Scientist: Which surface of the target, a cysteine hydrolase family protein, does this nanobody cover? Both chains are numbered sequentially, without antibody numbering.

Target: MSKLLVVVDYQNDFVSGSLGFDGAEELEDPIKNRVLEYLSAGDDVVYTLDTHKDNYLQSNEGHNLPIEHCIIGTKGHELYGSIKDLLKEKKIIYKIYVWI

Starting nanobody: QVQLQESGGGLVQAGGSLRLSCAASGRTSSIRATGWFRQAPGKEREFVAAITRKGLTTNYADSVKGRFTISRDNAKNTVYLQMNSLKPEDTAVYYCAALDALNLRPRFNYWGQGTQVTVSS

Backbone model:
């Protein structure tokens, strides 16, 4: 039975941008190493992106968290650093998910 | 966990100024953003202002733009709300709130106990 690694929302706005936190950049290498480990073992990797439109502040989430982030077409929406290049190079599939 | 303590509230005449402080303690390195909310008697709590940890980004409610300024002193783990040109409708309990990096929900998850601001005419 293969394992699945989900790389969750490692985007610029969650690392160095509007919703970043101290030390978020230090996760880059552990994430990269875990992706390579899974791929070398023949296991599966997918990733997710938090994605909003430019009307975010009028959304239900925007009412409760009125800080724009991960707006489609912006740098903040893109994956952070070398993770962006790694996932593109390895042709890792993104997943769209719906939270209930 | 993060603890938040507001201070600086009080009674002030219309047109006056106050500066609120929000001191954070605990695992403050995990804070993504700090904000101020307010609640007047019989009304829903409303957003006032927020400042992000890293992005130097500030947001304000339309009702306070140009009068209120949010700022941060990282060395003191403290966020300030400078309130100028105060009006009676600014009378409320002001709450400091923080968004934690480990919170799975997109909302402020740490809250202070609040500080009263009363603006008399």
């Amino acid at each position: 039975m293969s394992k699945l690694l989900v790389v969750v929302d490692y985007q610029n706005d969650f690392v160095s941008g509007s919703l970043g936190f101290d030390g978020a950049e230090e996760l880059e290498d552990p994430i990269k190493n875990r992706v390579l480990e899974y791929l070398s073992a023949g296991d599966d990797v997918v990733y997710t992106l938090d994605t909003h439109k430019d009307n975010y502040l009028q959304s239900n989430e925007g009412h409760n968290l009125p800080i724009e982030h991960c707006i489609i077409g912006t740098k903040g929406h893109e994956l952070y650093g070398s993770i962006k290049d790694l996932l593109k190079e390895k042709k890792i599939i993104y997943k769209i998910y719906v939270w209930i | 966990q993060v603890q938040l303590q507001e201070s600086g509230g009080g009674l002030v005449q219309a047109g006056g100024s106050l500066r609120l402080s929000c001191a954070a303690s605990g695992r403050t390195s995990s804070i993504r953003a700090t904000g101020w909310f307010r609640q007047a008697p019989g009304k829903e709590r409303e957003f006032v202002a927020a400042i992000t940890r890293k992005g130097l980004t500030t947001n304000y409610a339309d009702s306070v733009k140009g009068r209120f300024t949010i700022s941060r002193d990282n060395a003191k783990n403290t966020v300030y709300l400078q309130m100028n040109s105060l009006k009676p409708e600014d009378t409320a309990v002001y709450y400091c709130a923080a968004l934690d990096a480990l919170n799975l929900r997109p909302r402020f998850n740490y809250w202070g106990q609040g500080t009263q601001v009363t603006v008399s005419s």

Colleague: It covers two stretches of loop and helix. One presents the target's hydrophobic Phe14, Leu19 and Phe21 beside acidic Asp22 and Glu25; the other presents Glu61, Leu65, Pro66 and Ile67. All structures and binding changes here are computed, not measured.

Scientist: Binder Arg32, in CDR1, hydrogen-bonds to the target backbone at Phe14 and Leu19, and Asn59, in CDR2, does so at Pro66. What does Arg32→Gln + Asn59→Glu do?

Colleague: Predicted affinity is about unchanged, so the start remains the working design. Gln32 keeps the Leu19 bond and the packing against target Leu19 and Phe21, which may suffice, while Glu59 only grazes the target.

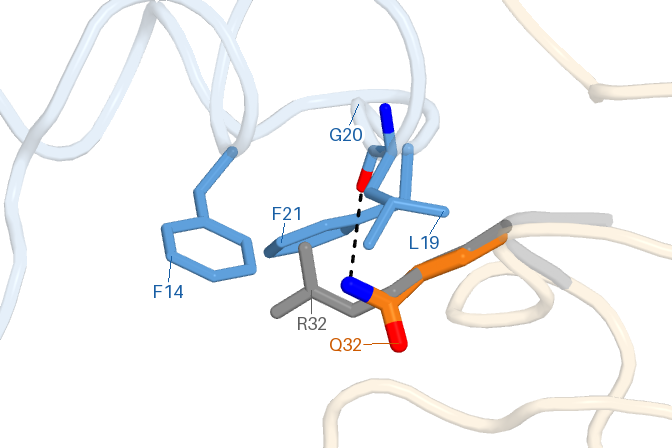
Arg32→Gln beside target Phe14, Leu19 and Phe21, with the old side chain gray, the new orange and target residues blue. Dashes in these pictures mark polar contacts in a single prediction; the text follows the consensus of the predictions, so the two can differ.

Scientist: Binder Ala50, Pro106 and Phe108 rest against target Ile67, Glu61 and Leu65, respectively. What about Arg32→Tyr + Ala50→Arg + Pro106→Ile + Phe108→Val?

Colleague: That brings a large predicted loss. The mutant cannot be placed reliably on the target, and no single swap can be blamed.

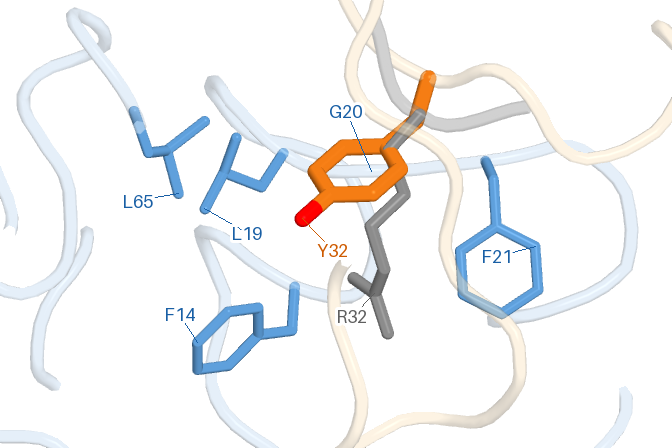
Arg32→Tyr beside target Phe14, Leu19 and Phe21.

Scientist: And Leu99→Phe alone, in CDR3, where the leucine touches target Leu65?

Colleague: Predicted affinity increases, and this becomes the working design. Phe99 reaches both Leu19 and Leu65 on the target, so the larger ring probably helps by bridging the two hydrophobic stretches.

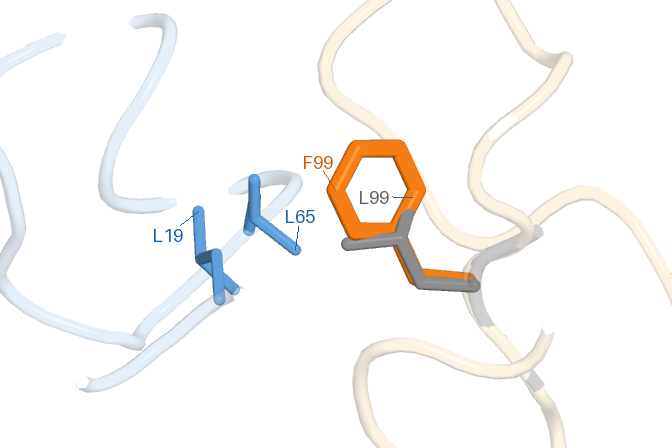
Leu99→Phe with target Leu19 and Leu65.

Scientist: Consider Ser30→Leu + Thr52→Ser + Phe99→Leu + Arg107→Ile. Binder Thr52 contacts target Ser18 and Ile67, while Ser30 and Arg107 only skim the surface.

Colleague: Predicted binding holds about level, so the working design keeps Phe99. Leu99 loses target Leu19 and Ser52 loses Ile67, but Ile107, Lys54 and Thr57 pick up target Asn64, Ser16 and Ser18, respectively, perhaps compensating.

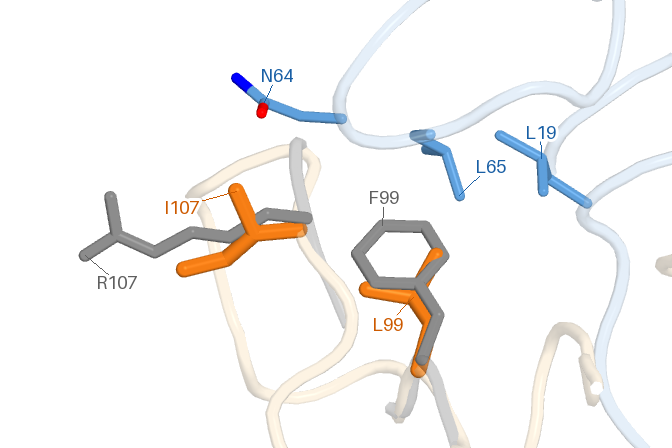
Phe99→Leu + Arg107→Ile with target Leu19, Asn64 and Leu65.

Scientist: What of Arg32→Gln + Pro106→Thr, replacing the backbone-bonding arginine and the proline against target Glu61?

Colleague: Predicted affinity decreases sharply, leaving no trustworthy structure to inspect. Gln32 is tolerated in the earlier mutant, which casts suspicion on Thr106 or the combination, though the background also differs.

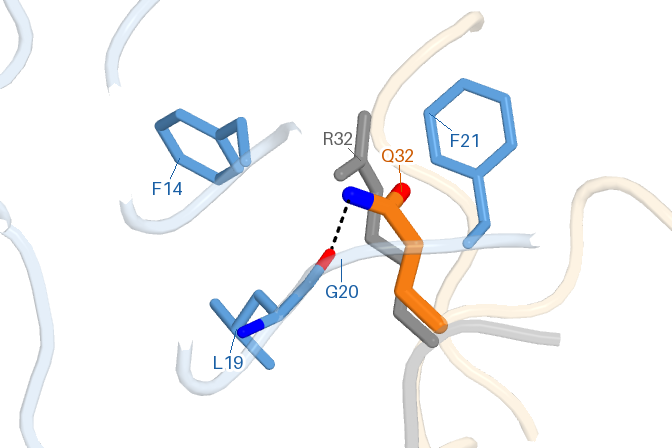
Arg32→Gln near target Phe14, Leu19 and Phe21.

Scientist: Suppose only that proline against Glu61 changes, with Pro106→Phe?

Colleague: The mutant is predicted to bind worse and is set aside. The ring reaches target Phe14, Leu19, Glu61, Leu65 and His69, but binder Arg32 loses its Phe14 bond and Thr52 leaves Ile67. Fitting the ring may unsettle the surrounding interface in this background.

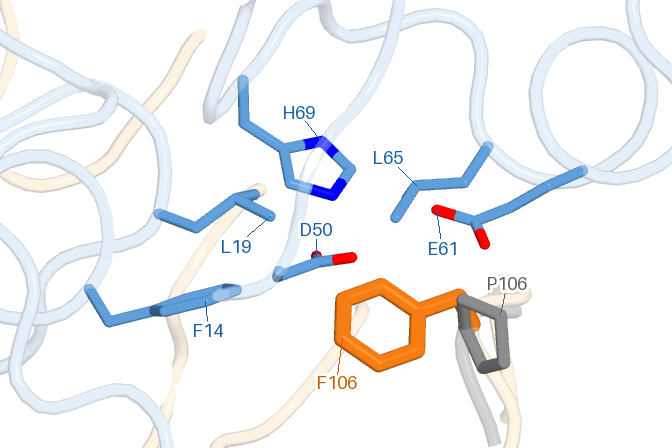
Pro106→Phe among target Phe14, Leu19, Glu61, Leu65 and His69.

Scientist: How about Phe99→Leu + Asn103→Gly + Pro106→Tyr + Arg107→Glu? Phe99 spans the target's two leucines and Pro106 meets Glu61, while Asn103 has no consistent partner and Arg107 hardly any contact.

Colleague: It is predicted to weaken binding. Tyr106 contacts only target Glu61, and Leu99 here touches both leucines, so the contacts offer little explanation.

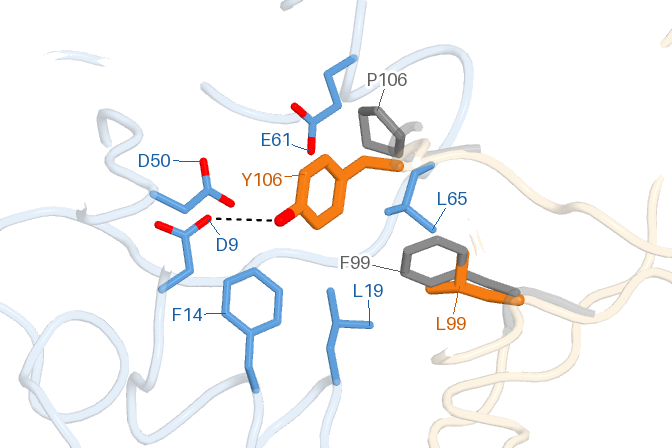
Pro106→Tyr + Phe99→Leu with target Phe14, Leu19, Glu61 and Leu65.

Scientist: And Ser30→Gly + Arg32→Lys? The serine brushes target Phe21, and the arginine bonds to the nearby target backbone.

Colleague: The predicted loss is large. Lys32 still lies against target Leu19 and Phe21 but lacks the hydrogen bonds, and binder Ser29 loses its backbone bond to target Asp22. Positive charge alone may not replace arginine's branched hydrogen-bonding group, although glycine could also loosen the loop.

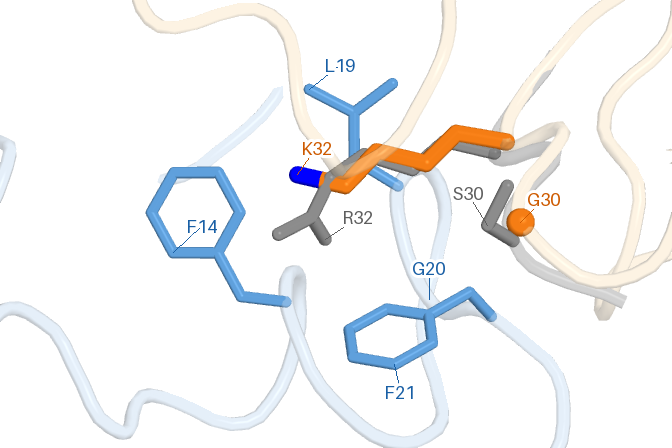
Arg32→Lys + Ser30→Gly beside target Phe14, Leu19 and Phe21.

Scientist: Take Ser29→Gly + Thr52→Ser + Pro106→Phe + Arg107→Glu. On the target, Ser29 bonds to Asp22, Thr52 meets Ser18 and Ile67, Pro106 meets Glu61, and Arg107 skims Asn64 and Leu65.

Colleague: This is predicted to strengthen binding, and all four swaps enter the working design. Gly29 keeps the backbone bond, Ser52 keeps only Ser18, and Phe106 again nestles among target Phe14, Leu19, Glu61, Leu65 and His69. Binder Lys54 and Thr57 gain target Ser16 and Ser18. Since Phe106 alone is unfavorable, its companions may help accommodate it, but none is isolated.

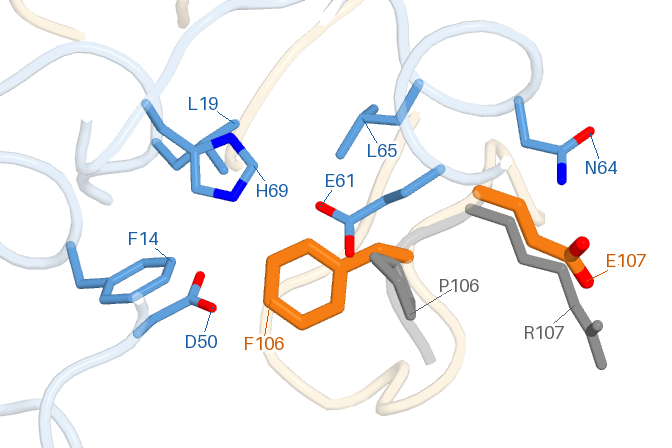
Pro106→Phe + Arg107→Glu with target Phe14, Glu61, Asn64, Leu65 and His69.

Scientist: From there, what does Arg32→Gln + Phe106→Asp do to those backbone bonds and the ring's broad contacts?

Colleague: Predicted affinity decreases. Gln32 bonds to target Leu19 but not Phe14, and Asp106 retains only target Glu61. Lost hydrophobic packing and repulsion between the neighboring acids are likely costs.

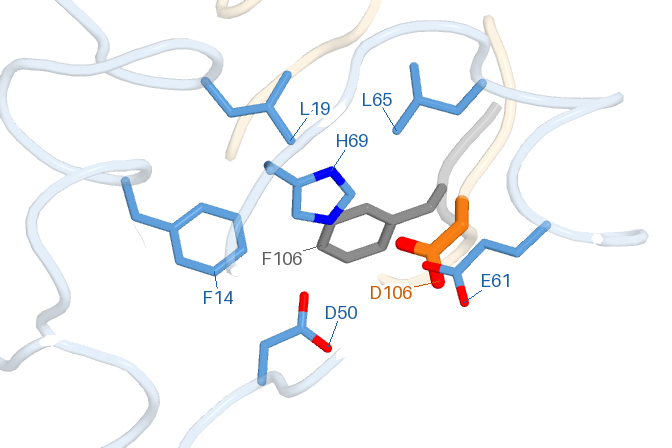
Phe106→Asp among target Phe14, Leu19, Glu61 and Leu65.

Scientist: Binder Phe106 and Phe108 both lean on target Leu65. What happens with Phe106→Pro + Phe108→Leu?

Colleague: The mutant is predicted to bind far worse, with no dependable bound arrangement. Removing both rings plausibly strips too much packing from that patch.

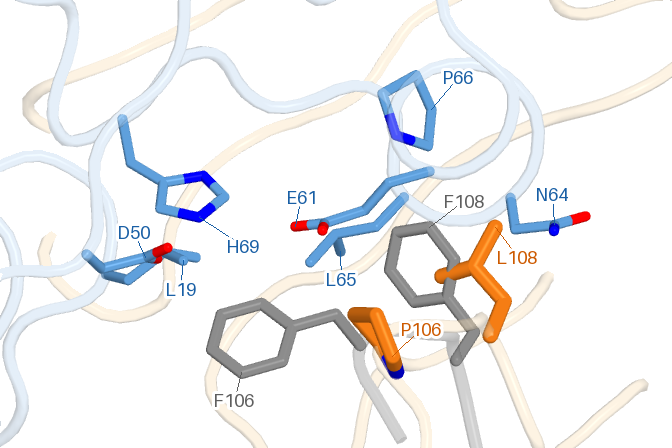
Phe106→Pro + Phe108→Leu with target Glu61, Leu65 and Pro66.

Scientist: In CDR2, Ala50 touches target Ile67, and Gly55 grazes target Ser16 and Gly17. How does Ala50→Trp + Gly55→Lys fare?

Colleague: It gives a predicted loss. Trp50 adds packing and a hydrogen bond at target Pro66, but binder Lys54 loses its bonds to the target backbone at Val15 and Phe21, and Thr57 leaves Ser18. The added bulk may displace the loop.

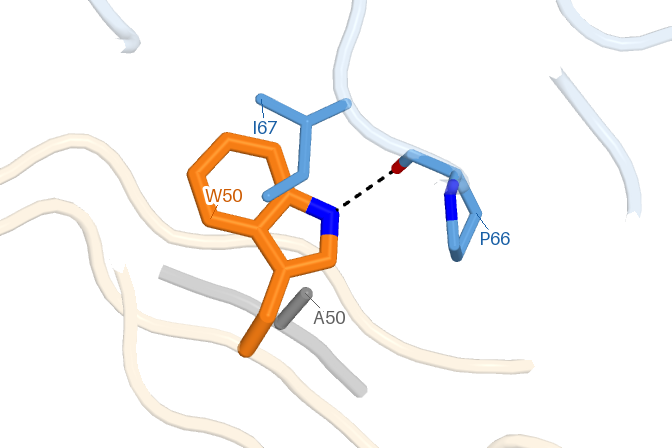
Ala50→Trp beside target Pro66 and Ile67.

Scientist: And Gly29→Tyr + Arg32→Asn + Phe99→Trp + Ala101→Phe? Between them, the old residues engage target Phe14, Leu19, Phe21, Asp22 and Leu65.

Colleague: Predicted affinity decreases steeply, and the binder's placement is uncertain. Crowding from three larger aromatics is conceivable, as is a cost from losing arginine.

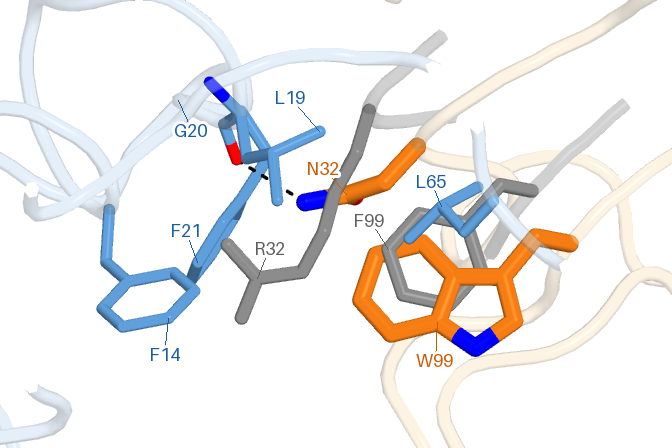
Arg32→Asn + Phe99→Trp with target Phe14, Leu19, Phe21 and Leu65.

Scientist: What about Arg32→Trp + Ala101→Trp, where both old residues sit against target Phe21?

Colleague: That is predicted to weaken binding greatly. No reliable complex emerges, so a shortage of room for two tryptophans is only a guess.

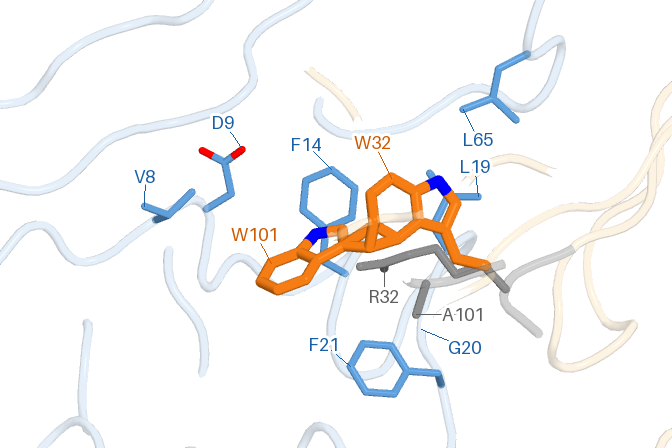
Arg32→Trp + Ala101→Trp near target Phe14, Leu19 and Phe21.

Scientist: Binder Ala33 contacts target Ile67, and Gly55 still skims Ser16 and Gly17. What does Ala33→Val + Gly55→Asn give?

Colleague: A predicted gain, and both swaps join the working design. Val33 stays on Ile67, Asn55 settles against Gly17, and binder Arg53 adds packing with target Asp22, although Lys54 loses its Val15 bond. Modest enlargement may improve the fit at either position.

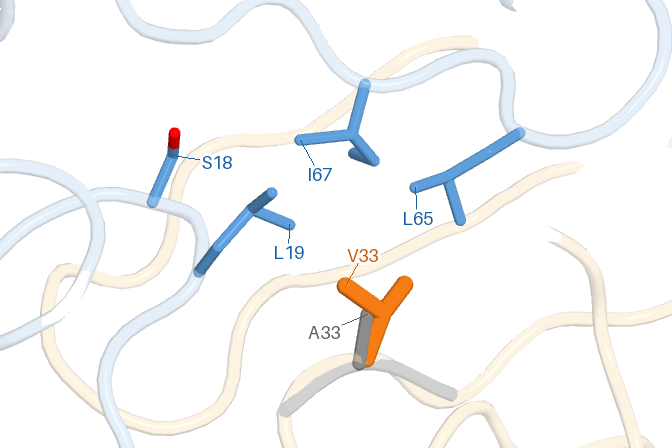
Ala33→Val with target Ser18, Leu19, Leu65 and Ile67.

Scientist: And Ile51→Tyr + Asn59→Tyr + Ala101→Ser + Phe108→Ile? On the target, Ile51 brushes Ile67, Asn59 bonds to Pro66, Ala101 meets Phe21, and Phe108 meets Leu65.

Colleague: There is a large predicted loss, without a credible structure to explain it. Several contacts may be disrupted together.

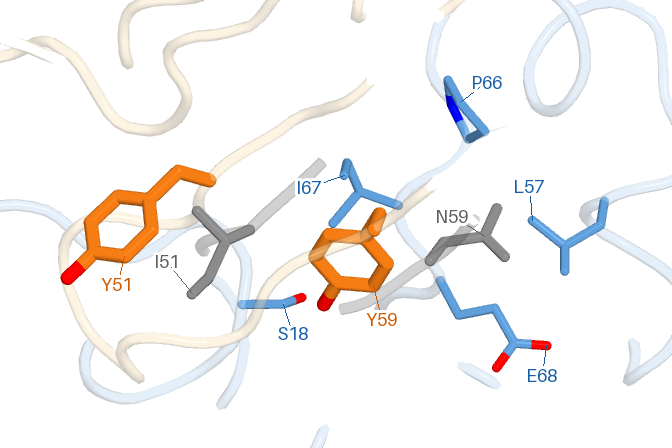
Asn59→Tyr + Ile51→Tyr near target Ser18, Pro66 and Ile67.

Scientist: Which design comes out best overall?

Colleague: The one carrying Ser29→Gly + Ala33→Val + Thr52→Ser + Gly55→Asn + Leu99→Phe + Pro106→Phe + Arg107→Glu. It is predicted to bind far better than the start, with a confidently modelled interface.

Its sequence: QVQLQESGGGLVQAGGSLRLSCAASGRTGSIRVTGWFRQAPGKEREFVAAISRKNLTTNYADSVKGRFTISRDNAKNTVYLQMNSLKPEDTAVYYCAAFDALNLRFEFNYWGQGTQVTVSS

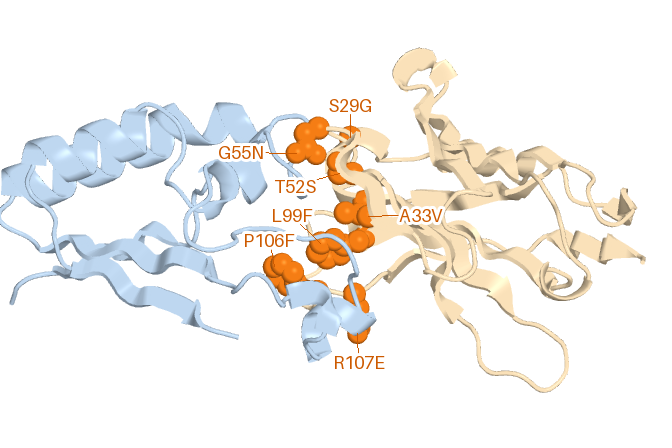
The final complex, with the target pale blue, the binder pale orange and side chains differing from the start as orange spheres.

Scientist: So what does this target want from a binder?

Colleague: The predictions favor CDR3 phenylalanines over the target's Leu19 and Leu65 patch. Binder Phe99 helps on its own, Phe106 is favored only with accompanying swaps, and every mutant replacing Phe108 fares much worse, though always alongside other changes.

The favored design also grips the target's backbone, with binder Gly29 bonding to Asp22, Arg32 to Leu19, Lys54 to Phe21 and Asn59 to Pro66. Positively charged Arg53 and Lys54 form salt bridges with target Asp22 and Glu25, though neither is varied. Compact binder side chains complete the fit: Val33 and Ala50 on Ile67, Ser52 on Ser18, Asn55 on Gly17 and Ala101 on Phe21.

Judging from combined swaps, the predictions disfavor bulk at binder positions 50 and 101, an acid at 106 facing target Glu61, and most replacements of Arg32. They favor added packing when the rest of the interface stays largely in place.